Side chains at the interface of an antibody and a FAS1 domain

We begin with an antibody Fv that sits against a largely helical patch of its target, a FAS1 domain-containing protein. Every structure and binding outcome here is a prediction from modeled complexes, and none has been measured.

Here is the target: MADIVDTAVNAGSFSTLVAAVKAAGLVDTLKGTGPFTVFAPTDEAFAKLPKGTVDALLQDIPKLKKILTYHVVSGKVMAADVVKLKSAKTVEGEDVKIDASNGVKINNATVTTPDVAADNGVIHIIDTVLIPA

And here is the starting design: VH: QVQLVQSGAEVKKPGASVKVSCKASGYTFTGYHINWVRQATGQGLEWMGWIAPLTGVTGYAQKFQGRVTMTRNTSISTAYMELSSLRSEDTAVYYCARPHTPGRIIGFAYWGQGTTVTVSS VL: QSVLTQPPSVSAAPGQKVTISCSGSSSNIAHYLVSWYQQLPGTAPKLLIYDNNKRPSGIPDRFSGSKSGTSATLGITGLQTGDEADYYCGTVDSDDILAIVFGGGTKLTVL

Here is the predicted structure of the unmutated complex.
Amino acid sequence: MADIVDTAVNAGSFSTLVAAVKAAGLVDTLKGTGPFTVFAPTDEAFAKLPKGTVDALLQDIPKLKKILTYHVVSGKVMAADVVKLKSAKTVEGEDVKIDASNGVKINNATVTTPDVAADNGVIHIIDTVLIPA
Amino acid sequence: QVQLVQSGAEVKKPGASVKVSCKASGYTFTGYHINWVRQATGQGLEWMGWIAPLTGVTGYAQKFQGRVTMTRNTSISTAYMELSSLRSEDTAVYYCARPHTPGRIIGFAYWGQGTTVTVSS
Amino acid sequence: QSVLTQPPSVSAAPGQKVTISCSGSSSNIAHYLVSWYQQLPGTAPKLLIYDNNKRPSGIPDRFSGSKSGTSATLGITGLQTGDEADYYCGTVDSDDILAIVFGGGTKLTVL
């Protein structure tokens, strides 16, 4: 049985995301029943952020939680369903915008690998970190 | 050609601190975690924590929380582990280690040569 | 007391096969990738197996890894006197907030 956290830990290229989830105290939440849809930024996606941004977020746990929960949508939303949506409400509370006209974009992030299965949901791998307004 | 080269042996008194360095070469330093593992004489391996050099994020074993600090200087490709309030049971060989695969947190393919820290009065 | 249980010692003659077990739980081996390390006396550990069953470059195929349920196994065939060492399994444990854990080690003696 591989939940979303197991899948991210084992996949590689998500070490920053996993460490951030741990620092924010969200491990048990994301191991919960779900289902969850997680837009998972790679380590390369985190590297696109301005120098010092991740360090600053780790010093500001409320803000870190806000950003991480902005990557999570309640329910199991497969790519075939994502492309039918213009937006989705995140666990953080603000919407992400979905543009499926040329590939799939979540705000300004491109989904590079959709539909990575987990027992309690689905992961869509993205190339850019989602930042709420 | 991947190498992890650690600082030299240390002799410390109880209550002091020690800072061990680990200089990496032969790869992109920010692409891999650096883990710290220690081993007392005749004992098994004990994981202490990791640092992600790209972001500075750390994760510490609960046993060392509050006594250990892991840092890095990306401009010289060097990771550091500092252990404070030393006790005789902290006498061990301290290793830095890097995973085989980018982004993994385990599967340590490359190890430093080890740094012996002796804590004695 | 290690979260991952290994036999303290195993022995076999040159040319024989040996297996080393690593017993864990649903919080570790069942869900997370297992690695195996060889440690010769006075040296740093050496990675033998990563990702449950993969060998890094330079590790001969007489070393193998497998995982079933909450247990992992290191297999060594064609034993050589140079294989005499300590062997450790390692994985992630979610009960200890995604900490890395090692087995207690197994001393292999080649008789």

Numbering runs sequentially along each chain, without an antibody scheme, and binder residues carry the label VH or VL. VH H33 hydrogen-bonds to target S15, while VH L54 and T55 rest against target A47 and T16, respectively. VH R104 bonds to the backbone of target N10 and A11. The VL loops reach target V5, D6, V9, N10 and K22, among others. Each variant is compared with the best design so far, which we call the template.

The VH G103S variant, in CDR-H3, is predicted to engage the target far less strongly than the template does. The glycine only grazes target G12 and S13, and the serine cannot be placed reliably. Glycine fits tight spaces and allows unusual backbone angles, so even a small side chain may crowd or reshape this loop.

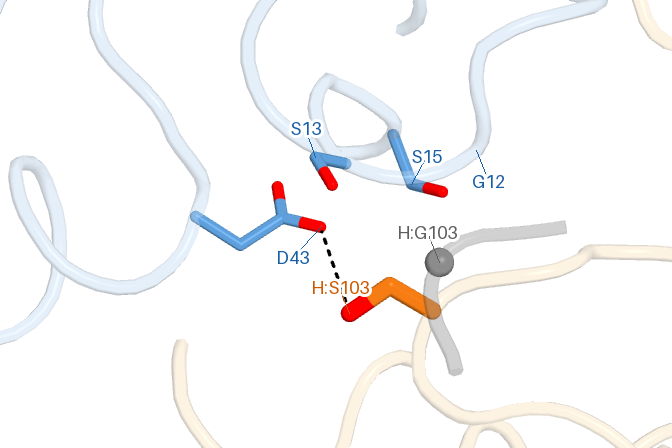
VH G103S near target G12, S13, S15 and D43, with the old side chain in gray, the new one in orange and target residues in blue. Each close-up shows one of several predicted models, with close polar atoms joined by dashes; the text follows the consensus of the predictions, so the two can differ.

Next comes VL L98Y, in CDR-L3, and the modeled interaction with the target suffers. The leucine lies against target V5 and V9, a natural match of nonpolar side chains. Tyrosine's position is uncertain, but its larger ring and polar tip may fit that surface poorly.

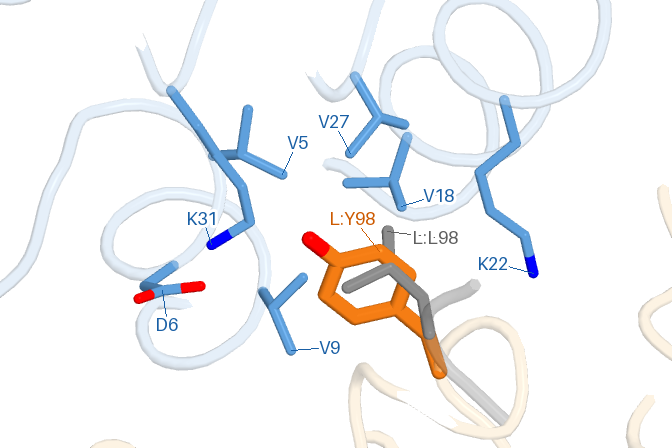
VL L98Y with nearby target residues, including V5, V9, V18 and V27.

After VH T55S, in CDR-H2, the binder is predicted to bind more loosely. Threonine leans on target T16, and we have no dependable picture of the serine. The mutation keeps the hydroxyl and removes a methyl group, which suggests that the methyl helps with packing or loop shape.

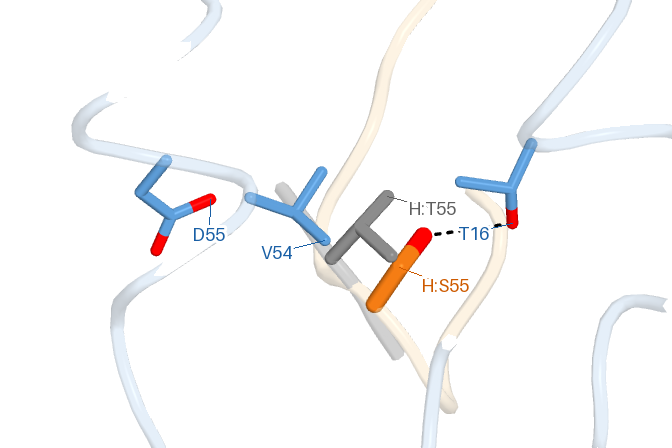
VH T55S with target T16, V54 and D55.

Now consider VH G103T: its predicted affinity falls far below the template's. Where glycine brushes target G12 and S13, threonine has no well-defined placement. With serine and threonine both so costly, a reasonable inference is that this position needs glycine's small size or flexibility.

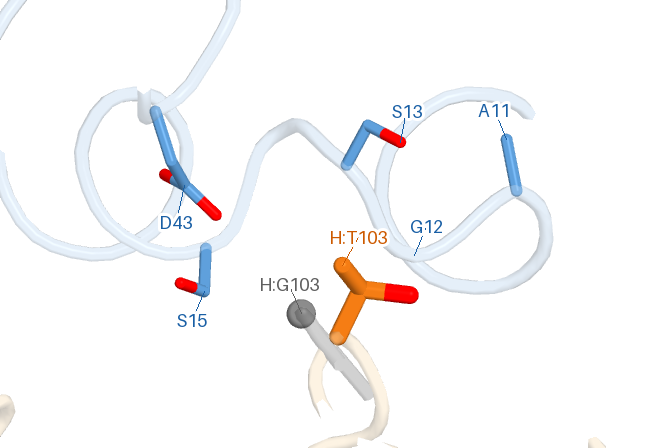
VH G103T with target A11, G12, S13, S15 and D43.

With VL I97Y, in CDR-L3, the design is expected to rank below the template as a binder. Isoleucine sits against target K22 and hydrogen-bonds to it through its own backbone. Tyrosine could in principle keep a backbone bond, so the ring's shape may be the difficulty, though the model is too uncertain to show this. Our template is still the starting design.

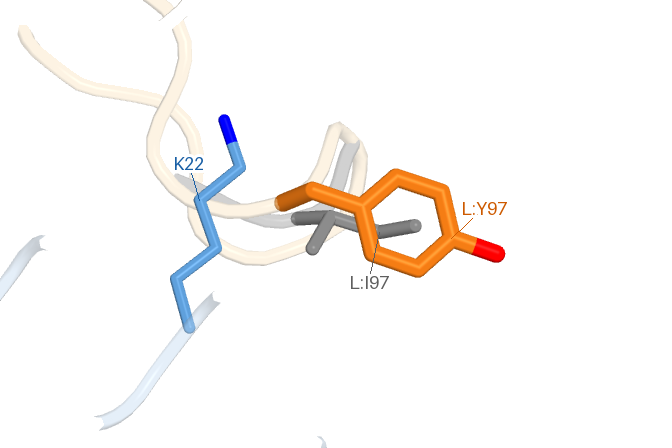
VL I97Y beside target K22.

VH A52N, in CDR-H2, is predicted to yield a much tighter binder. Alanine makes no lasting contact with the target, whereas asparagine hydrogen-bonds to target S15 and D43. Its amide can both donate and accept hydrogen bonds, which plausibly suits this polar spot.

The rest of the interface shifts too. VH T55 now touches target D43, VL D96 forms a salt bridge with target K22, and VL I97 meets target V5. Meanwhile, VL H31 loses its hydrogen bonds to target D6 and the M1 backbone, and VL Y32 loses its bond to target K31. The gain may therefore reflect more than the local bonds. We carry VH A52N forward.

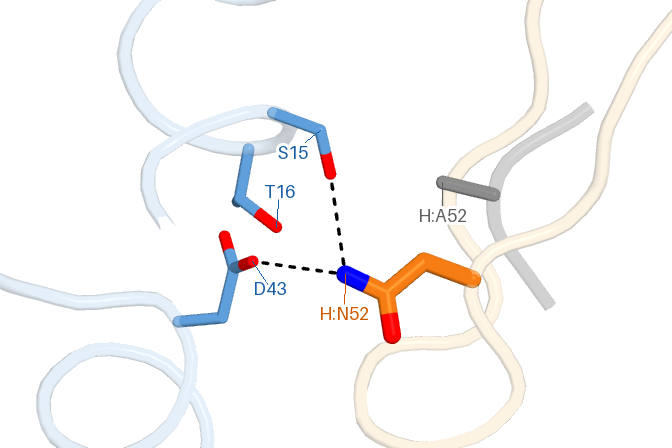
VH A52N with target S15, T16 and D43.

The VL H31R variant, in CDR-L1, is expected to engage the target more strongly than this new template does. Histidine here contributes only a backbone hydrogen bond to target N10. Arginine keeps that bond and adds salt bridges to target D3 and D6. It also comes close to the positive charge of target K31, but attraction to the aspartates apparently outweighs the repulsion. VL H31R joins the template.

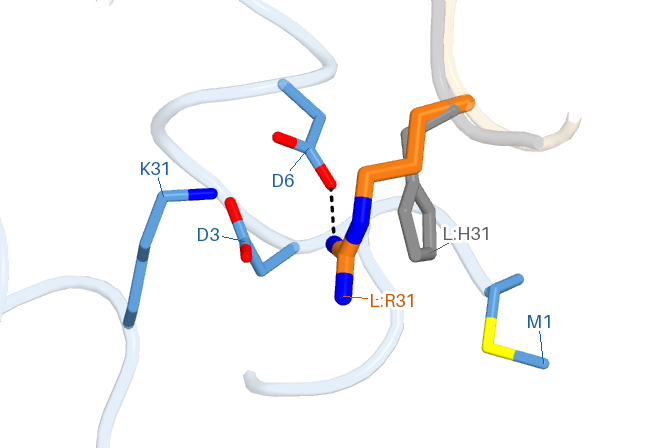
VL H31R with target M1, D3, D6 and K31.

For VH H33L, in CDR-H1, the computed interaction is essentially unaffected. Histidine both touches and hydrogen-bonds to target S15, and leucine keeps just the packing. Elsewhere, VL L98 loses contact with target V9. The histidine's bond seems dispensable, perhaps because VH N52 also partners that serine. The template keeps its histidine.

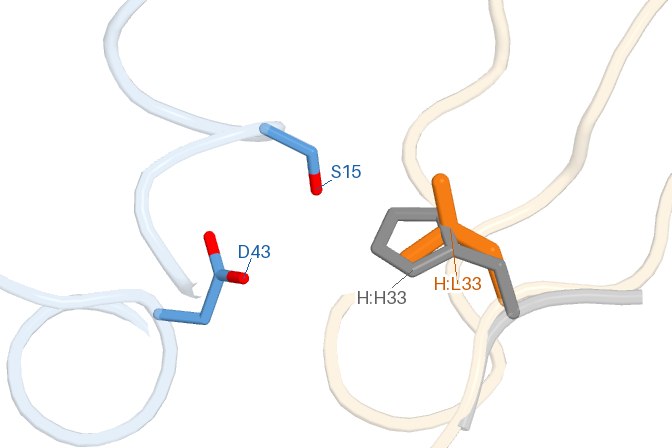
VH H33L with target S15 and D43.

After VL I100V, in CDR-L3, the binder is expected to bind much as before. Neither side chain is in steady contact with the target, so trimming away a carbon presumably changes little at the interface. We leave the template as it is.

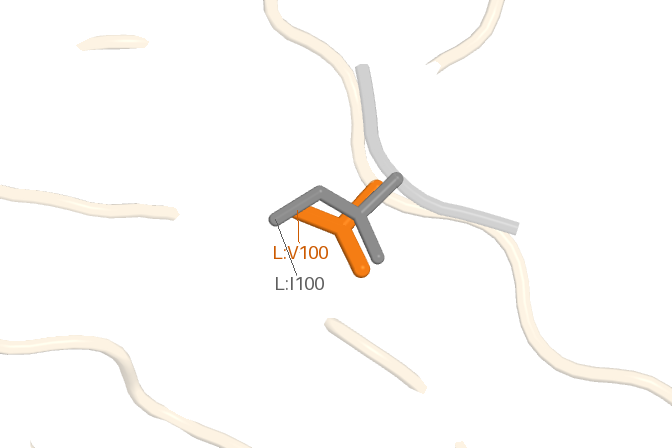
VL I100V, with no target residue near enough to be drawn.

Back in CDR-H3 we have VH R104P, where predicted affinity is greatly diminished. Arginine hydrogen-bonds to the backbone of target N10 and A11, while proline merely skims target G12. Proline has no hydrogen-bond donor and restricts the backbone, so both lost bonding and a distorted loop could contribute.

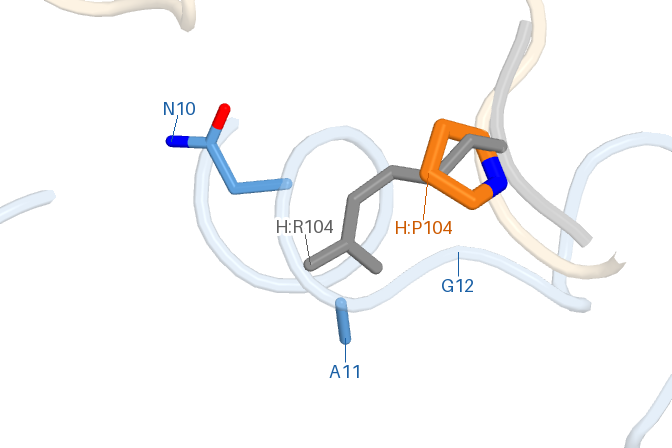
VH R104P with target N10, A11 and G12.

With VH L54G, in CDR-H2, the binder is predicted to rank far below the template. Leucine by now lies across target D43, E44 and A47, and glycine holds no steady contact there. Packing is also lost between VH V57 and target T16, and between VL L98 and target V9. Even acidic residues offer carbon atoms to rest against, and covering them may help seat the whole Fv. The leucine stays.

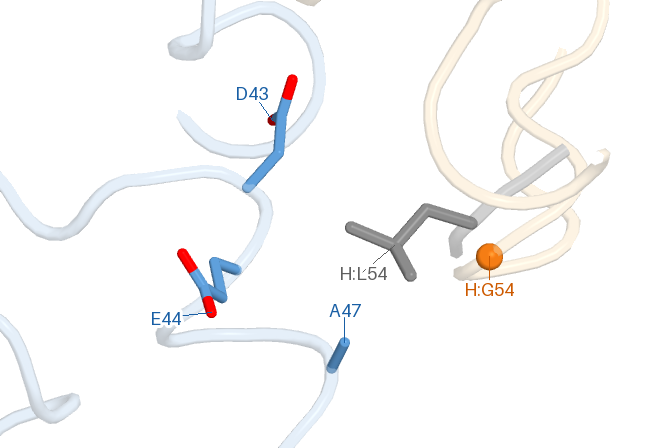
VH L54G with target D43, E44 and A47.

VH R104Y yields a binder predicted to be roughly equivalent to the template. Tyrosine keeps a hydrogen bond to the backbone of target N10, gives up the one to A11, and lies against target A11 and G12. Set beside proline, this suggests that engaging this stretch of the target matters more than carrying a positive charge. The template retains arginine.

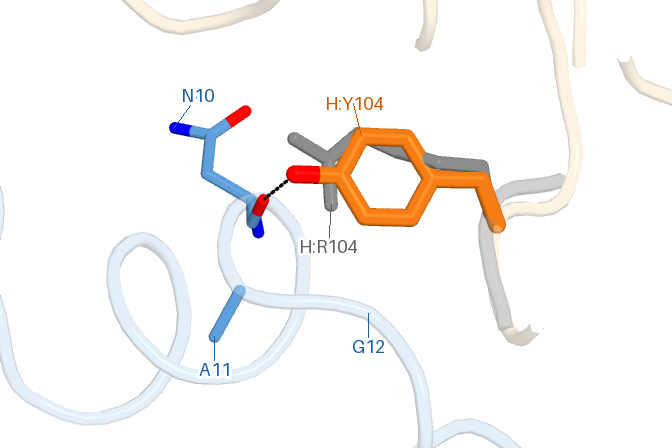
VH R104Y with target N10, A11 and G12.

The VL V92F variant, in CDR-L3, is predicted to engage the target more strongly than the template does. Valine scarcely reaches target V9, while phenylalanine settles against it. Contacts also appear between VH I105 and target S15, and between VL L33 and target N10. The larger nonpolar side chain probably fills space that valine leaves open. We carry VL V92F forward.

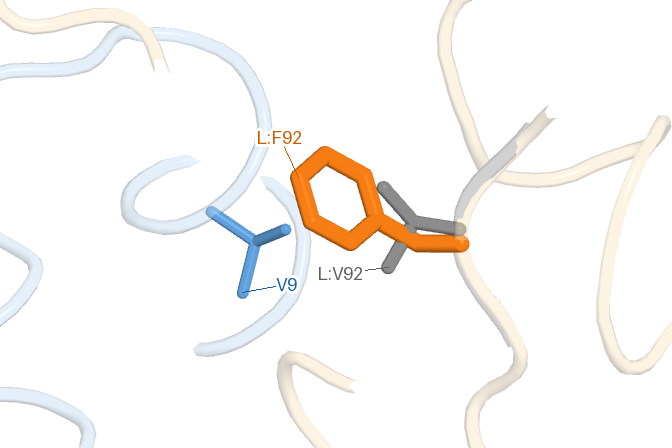
VL V92F beside target V9.

On this updated template we revisit VH L54G, and the modeled interaction suffers. Leucine's packing against target D43, E44 and A47 shrinks to a glancing contact with A47. The penalty is smaller than before, possibly because VH T55 now also rests on target A47. The mutation is not kept.

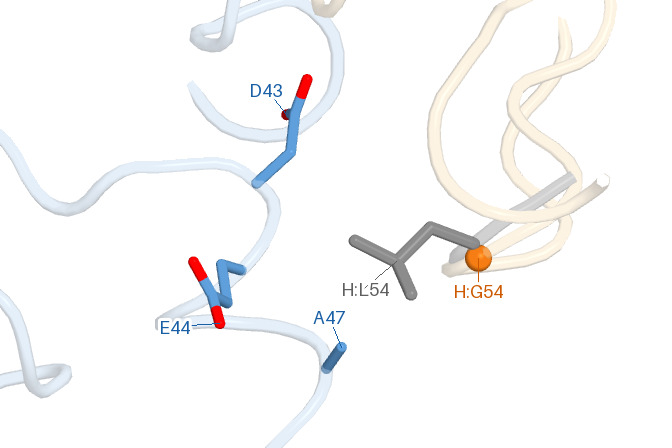
VH L54G on the updated template, with target D43, E44 and A47.

The best design of the series thus combines VH A52N, VL H31R and VL V92F. It is predicted to bind far better than the starting design, and its interface is modeled with confidence.

Here is its sequence: VH: QVQLVQSGAEVKKPGASVKVSCKASGYTFTGYHINWVRQATGQGLEWMGWINPLTGVTGYAQKFQGRVTMTRNTSISTAYMELSSLRSEDTAVYYCARPHTPGRIIGFAYWGQGTTVTVSS VL: QSVLTQPPSVSAAPGQKVTISCSGSSSNIARYLVSWYQQLPGTAPKLLIYDNNKRPSGIPDRFSGSKSGTSATLGITGLQTGDEADYYCGTFDSDDILAIVFGGGTKLTVL

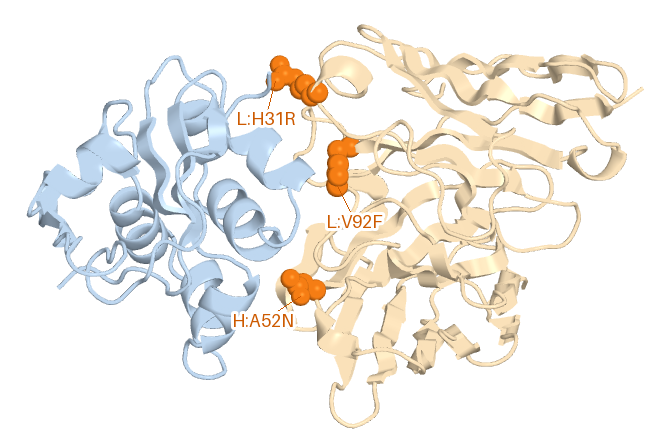
The whole final complex, with the target in pale blue, the binder in pale orange and the side chains that differ from the start as orange spheres.

So what does this target want from a binder? In CDR-H2, the predictions favor an asparagine at VH 52 to bond with target S15 and D43, a leucine at VH 54 to cover the helix from target D43 to A47, and a threonine at VH 55 against target T16. In CDR-H3, they favor glycine at VH 103, whose backbone bonds to that of target S13 in the final model. Beside it, VH 104 does equally well with arginine or tyrosine, both able to bond to the target backbone.

On the other chain, the predictions favor arginine at VL 31, facing target D3 and D6, and phenylalanine at VL 92, against target V9. They also favor the aliphatic VL I97 and L98, which between them finally cover target V5, V9, V18, A19 and V27. There is some latitude at VH 33, which accepts leucine, and at VL 100, which accepts valine. What the predictions advise against is serine or threonine at VH 103, proline at VH 104, trimming VH 54 to glycine or VH 55 to serine, and tyrosine at VL 97 or 98.